Researcher: The target is a cupin domain-containing protein from Streptomyces, possibly a single domain of it. Its site combines strands, loops and a little helix, and the binder is a nanobody.

Target sequence: MTAVDLFSSMIRLGPDGDARAEERRMSPDLDGWTVVTLHVDSDADAHPESWECHTDGEEVMCVLTGAVRVHFRGETDPRDPDGELAARLGPGTACVVPRGRWHRITVEEPSDIMAFARIAGTRMERRTGW

Starting nanobody: QVQLQESGGGLVQAGGSLRLSCTTSGFTFSPLLSSWFRQAPGEEREFVGAIQAWDGSTDYADSVKGRFTISRDNAKNTFYLQMNSLKTEDTAVYYCARLVMTSSLGLKLVWGQGTQVTVSS

Co-folded model of the target and the binder:
């Protein structure tokens, strides 16, 4: 067993309870649950031009350091570039993003974020005005 | 690492057609979103259209719907912008961009250097 750097690797969680570290990648053909860690200094590091959703499962988003806000795209006005504030996350807090729910984050302080998601079926849509 | 190169720009008469290509080279991951943007002199960069990696669905700016089509060739790691019924207001530098996972950072939008498209009347 060897410690892994989650900023350059990811951990894949199998259906039989196995876990395996792999080289970090994001691809539409990744099956199963994946654990990744991201560092963001500002909104520019959090794809500010796009909304994101995961159609193959929910996403758990944990903040290890820093502070971020989670915003949902409005269902009645999806063209509103700001959306609706859903949560403010600081160290030791998390949220669960529902399956198929369009979301983005904004960065209040430089942050380390750990995410658990099923990456297959990830979609990105351009945010209006960007 | 990841580099994008546009090609296929040039001078074309109004009503004409042109096909731009964007080829990815270097160390590559499968991109999630592949996009075209354009910028005319003195103006802000403008979204033209995009294609999702997962299902190949496309979205276009209103100003180009019905005239421009994005497609891809998975084997060549290339995606295209077919521009038909060109107008003088389509004159711009066209940029491709791809949203990719890098080995040391999360999702990053990587840009090409741009290719000039000039539509004469």
């Amino acid at each position: 067993m060897t410690a892994v750097d989650l900023f350059s690797s990811m951990i894949r969680l199998g259906p039989d309870g196995d876990a395996r570290a792999e080289e970090r990648r994001m691809s539409p053909d990744l099956d199963g649950w994946t654990v990744v860690t991201l560092h963001v200094d500002s909104d520019a590091d959090a794809h500010p031009e796009s909304w994101e959703c995961h159609t193959d499962g929910e996403e758990v988003m944990c903040v290890l350091t820093g502070a971020v806000r989670v915003h949902f795209r409005g269902e009645t006005d999806p063209r509103d570039p700001d959306g609706e504030l859903a949560a403010r996350l600081g160290p030791g807090t998390a949220c669960v993003v529902p399956r198929g729910r369009w979301h983005r984050i904004t960065v209040e302080e430089p942050s380390d974020i750990m995410a658990f998601a099923r990456i297959a079926g990830t979609r990105m849509e351009r945010r209006t005005g960007w | 690492q990841v580099q994008l190169q546009e090609s296929g720009g040039g001078l074309v008469q109004a009503g004409g057609s042109l096909r731009l290509s964007c080829t990815t080279s270097g160390f590559t991951f499968s991109p999630l979103l592949s996009s075209w943007f354009r910028q005319a002199p003195g103006e802000e960069r403008e979204f033209v259209g995009a294609i999702q990696a997962w299902d190949g669905s496309t979205d276009y700016a209103d100003s180009v719907k019905g005239r421009f089509t994005i497609s891809r060739d998975n084997a060549k790691n290339t995606f295209y912008l077919q521009m038909n019924s060109l107008k003088t207001e389509d004159t711009a530098v066209y940029y491709c961009a791809r949203l990719v996972m890098t080995s040391s950072l999360g999702l990053k939008l990587v840009w090409g250097q741009g290719t000039q498209v000039t539509v004469s009347s």

Modeller: Every structure here is computed, and every outcome reflects how a predicted interface is rated, with nothing measured. Numbering runs sequentially along each chain, without an antibody scheme. Each mutant is compared with the parent sequence, the best design so far.

Researcher: What does L to H at position 109, in CDR3, do?

Modeller: It scores below the parent sequence, so L109 stays. Neither design is placed reliably on the target, so contacts cannot explain the difference.

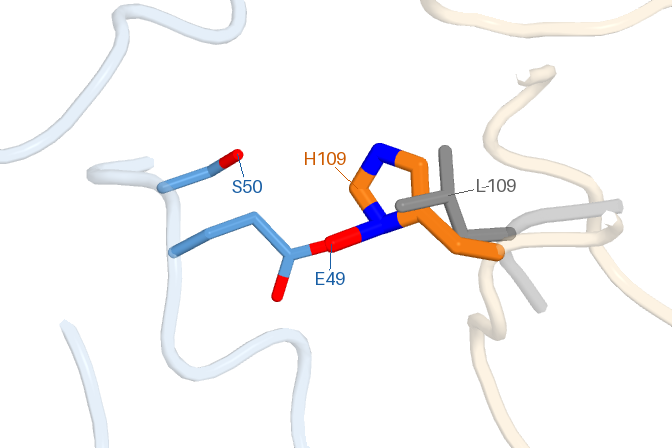
L to H at position 109, with the old side chain gray, the new one orange, and target E49 and S50 blue. The close-ups each come from a single predicted structure, whose polar contacts are dashed; the description keeps to bonds found in a majority of the models.

Researcher: And W to D at position 54, in CDR2?

Modeller: This mutant is a poorer predicted binder and is dropped. A small acid replaces a large aromatic, but with both placements uncertain, the cause remains open.

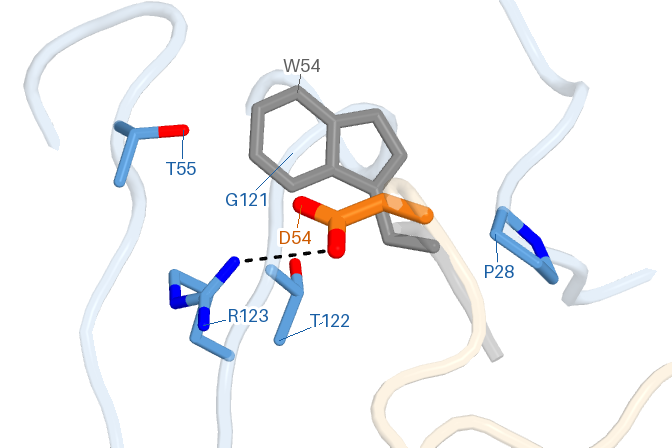
W to D at position 54, with target P28, T55, G121, T122 and R123.

Researcher: What about Q to W at position 52, also in CDR2?

Modeller: It is expected to be a weaker binder, so Q52 remains. There is still no dependable arrangement in which to interpret the bulkier side chain.

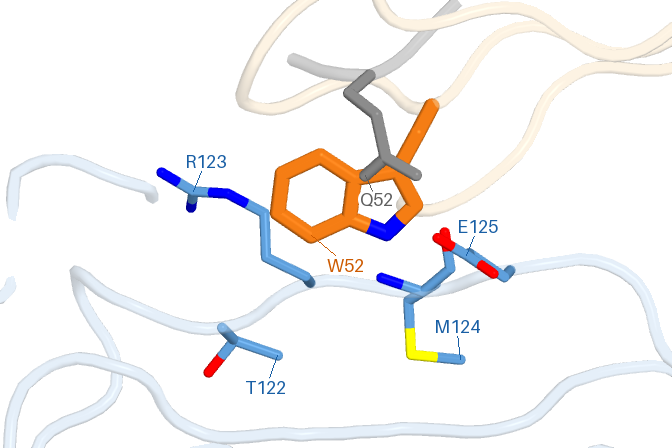
Q to W at position 52, with target T122, R123, M124 and E125.

Researcher: How does S to D at position 57, in CDR2, fare?

Modeller: It scores above the parent sequence and replaces it. The nanobody now takes a defined position, with D57 forming a salt bridge to target R123. Pairing an acid with that positive charge plausibly helps anchor the loop.

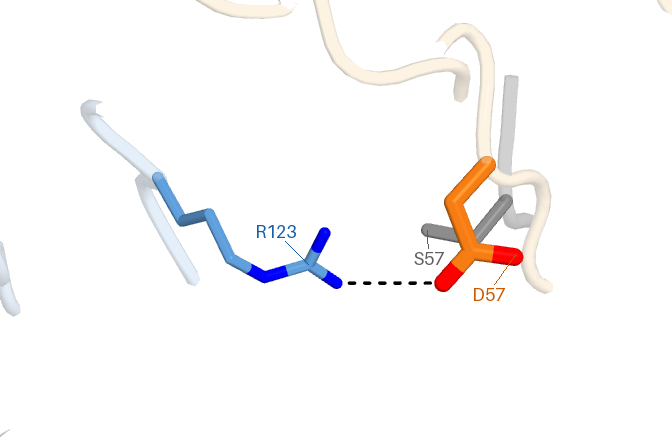
S to D at position 57, with target R123.

Researcher: What happens with L to Y at position 109?

Modeller: The mutant is a far poorer predicted binder, and leucine stays. L109 rests against target E49, whereas with tyrosine the whole placement becomes uncertain. Since histidine also loses, this spot may suit an aliphatic side chain better than a polar ring.

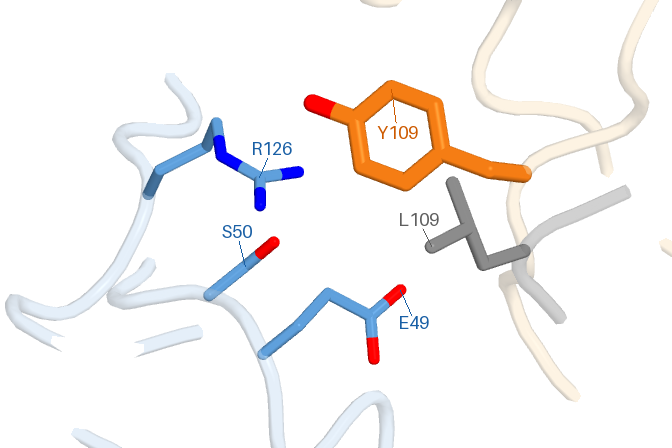
L to Y at position 109, with target E49, S50 and R126.

Researcher: And L to D at position 105, in CDR3?

Modeller: It scores about level with the parent sequence and is not kept. Leucine only grazes target H39 and D45, and aspartate only brushes target R24, so probably neither contributes much in this background.

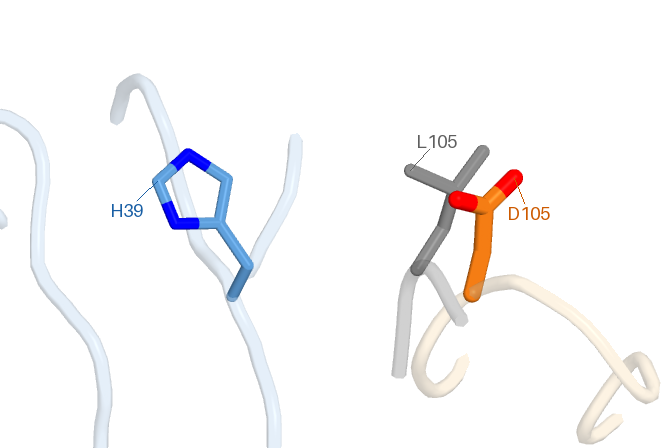
L to D at position 105, with target H39.

Researcher: Next door, what does G to L at position 106 do?

Modeller: It gives a better predicted binder and is carried forward. Glycine hardly reaches target L38, while leucine lies against both L38 and D45. The added nonpolar surface may outweigh the contact lost between binder W54 and target G121.

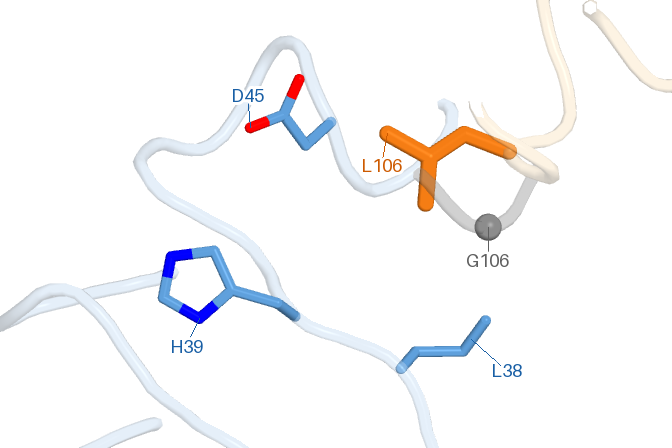
G to L at position 106, with target L38, H39 and D45.

Researcher: How about M to A at position 101, in CDR3?

Modeller: This mutant scores far above the parent sequence and takes its place. Both side chains contact target M26. Nearby, binder S104 gains a backbone hydrogen bond to target R24 and binder L105 settles against target R25, although binder L109 leaves target W130. Removing bulk may let the loop sit closer.

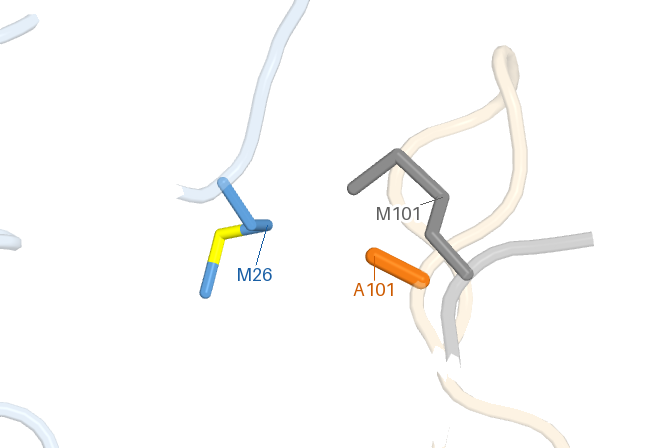
M to A at position 101, with target M26.

Researcher: What follows from L to V at position 33, in CDR1?

Modeller: A weaker binder is expected, so L33 stays. Leucine meets target M124 and E125; valine keeps M124 but trades E125 for W130. Binder L109 and W111 also gain contact with target W130, yet that does not compensate. Leucine's longer reach may matter more.

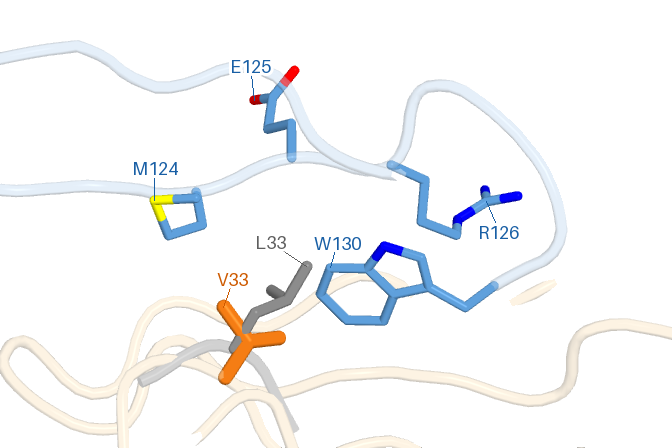
L to V at position 33, with target M124, E125, R126 and W130.

Researcher: And L to D at position 107, in CDR3?

Modeller: It scores far below the parent sequence and is discarded. Leucine sits against target H47 and M124, while the mutant has no reliable placement. A charge is probably a poor substitute for a hydrophobic group beside that ring and methionine.

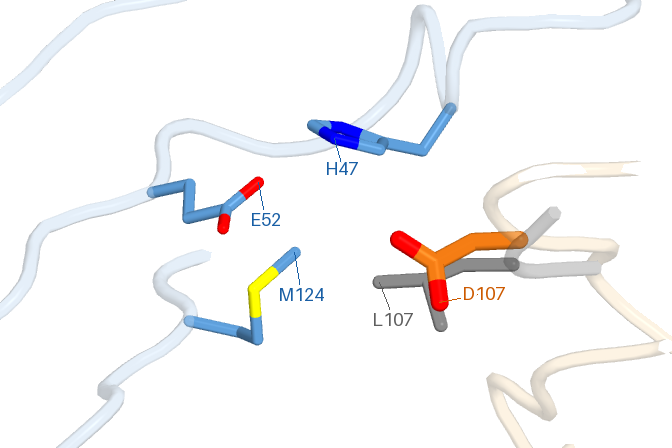
L to D at position 107, with target H47, E52 and M124.

Researcher: What does Q to Y at position 52 do?

Modeller: It makes a far poorer predicted binder, so glutamine is retained. Q52 lies along target R123 and hydrogen-bonds to the backbone of target M124. With tyrosine the complex is uncertain, perhaps because a bulky ring cannot reproduce that bond's geometry.

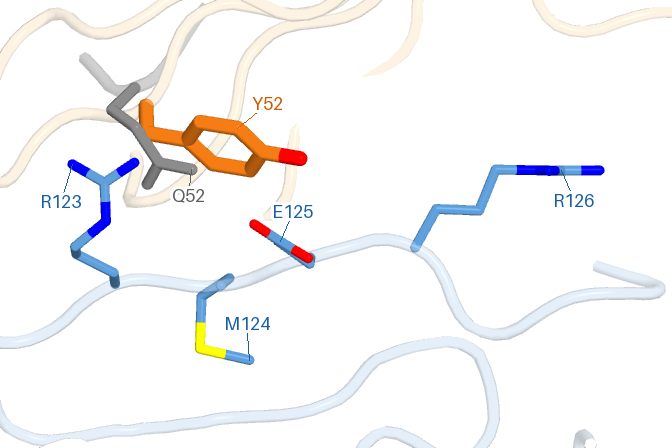
Q to Y at position 52, overlaid on the parent sequence's pose, with target R123, M124, E125 and R126.

Researcher: How does L to A at position 107 compare?

Modeller: It is expected to be a much weaker binder, and L107 stays. Alanine only skims target H47 and M124, which leucine presses against. Together with the aspartate result, this suggests the position needs nonpolar bulk, beyond simply being uncharged.

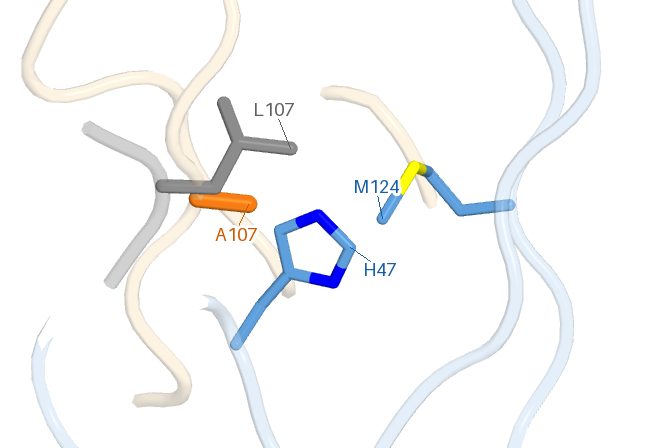
L to A at position 107, with target H47 and M124.

Researcher: What about W to F at position 54?

Modeller: The mutant scores above the parent sequence, and the change is kept. Both rings contact target M26, S27, P28, I119, A120 and T122. Elsewhere, binder L32 gains target M26, and binder L33 and F37 gain target W130. The smaller ring may preserve the aromatic fit while letting other residues draw closer.

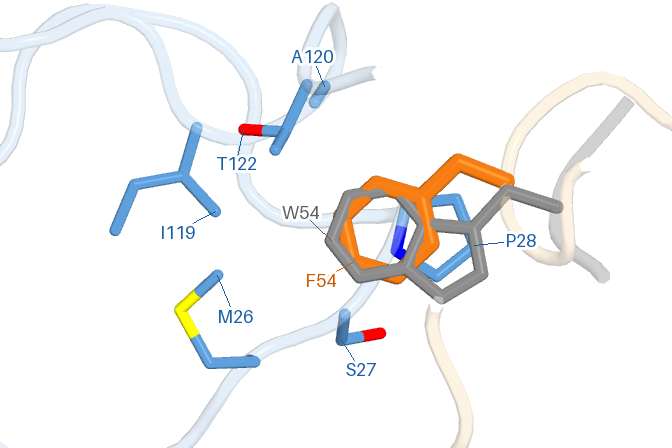
W to F at position 54, with target M26, S27, P28, I119, A120 and T122.

Researcher: And Q to N at position 52?

Modeller: It scores far below the parent sequence and is set aside. Glutamine's contacts with target R123 and M124 give way to an uncertain placement. Asparagine keeps the amide but is one carbon shorter. As tryptophan and tyrosine lose too, the backbone hydrogen bond seems to need both reach and slenderness.

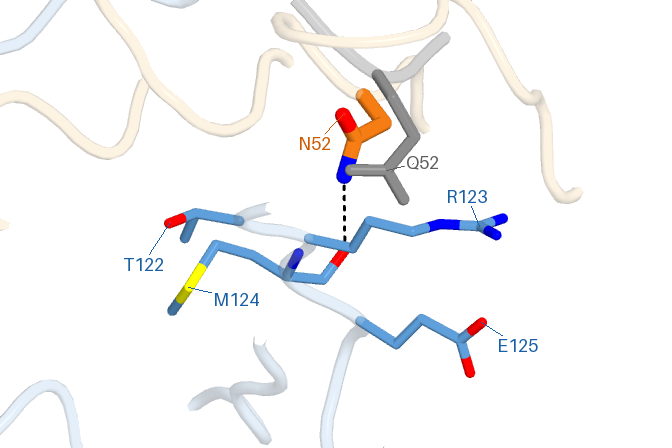
Q to N at position 52, with target T122, R123, M124 and E125.

Researcher: What comes of L to F at position 99, in CDR3?

Modeller: It is a far poorer predicted binder, so L99 remains. Leucine contacts target M124 and W130; phenylalanine keeps M124 but exchanges W130 for E49 and S50. Binder L33 and F37 also lose target W130, and binder F47 loses target R126. The larger ring may pry that side of the interface apart.

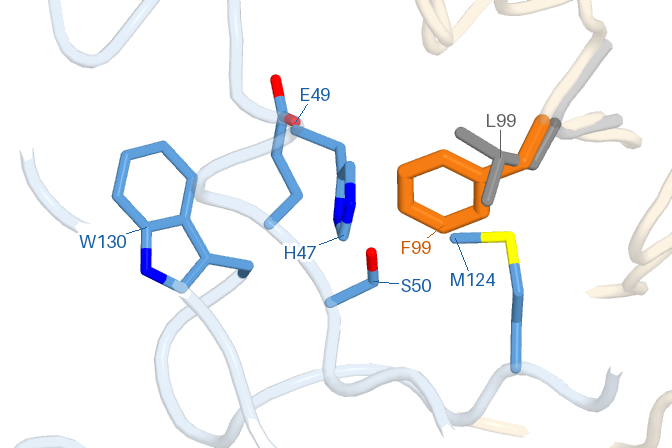
L to F at position 99, with target H47, E49, S50, M124 and W130.

Researcher: Which design ranks highest overall?

Modeller: The one combining S to D at position 57, G to L at position 106, M to A at position 101 and W to F at position 54. It scores far above the starting nanobody, and its interface is predicted with confidence.

Its sequence: QVQLQESGGGLVQAGGSLRLSCTTSGFTFSPLLSSWFRQAPGEEREFVGAIQAFDGDTDYADSVKGRFTISRDNAKNTFYLQMNSLKTEDTAVYYCARLVATSSLLLKLVWGQGTQVTVSS

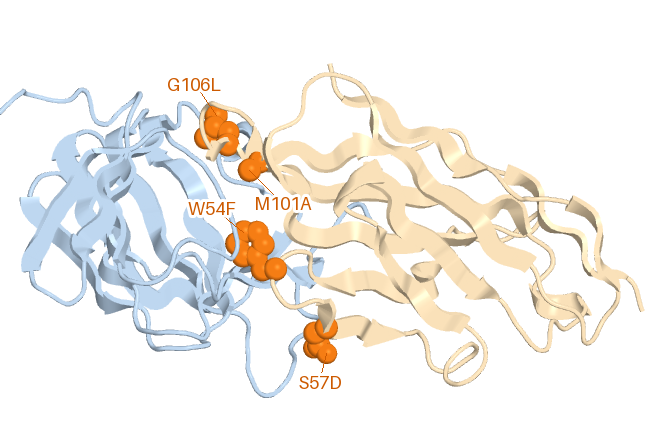
The final complex, with the target pale blue, the binder pale orange and side chains that differ from the start as orange spheres.

Researcher: What does this target want from a binder?

Modeller: The predictions favor nonpolar coverage of target M124 by binder L32, L33, L99 and L107, with framework F37, F47 and W111 extending the interface over target R126 and W130. In CDR2, they favor glutamine at 52 to reach the target backbone, phenylalanine at 54 against the target's loops, and an acid at 57, which joins binder D55 in pairing with target R123. In CDR3, they favor a small side chain at 101 beside target M26, and leucine at 106 against target D45.

They disfavor shortening binder positions 33, 52 or 107, placing aspartate at 54 or 107, and putting rings at 52, 99 or 109. Size appears to matter as much as chemical class, since even conservative changes can give a much weaker predicted binder.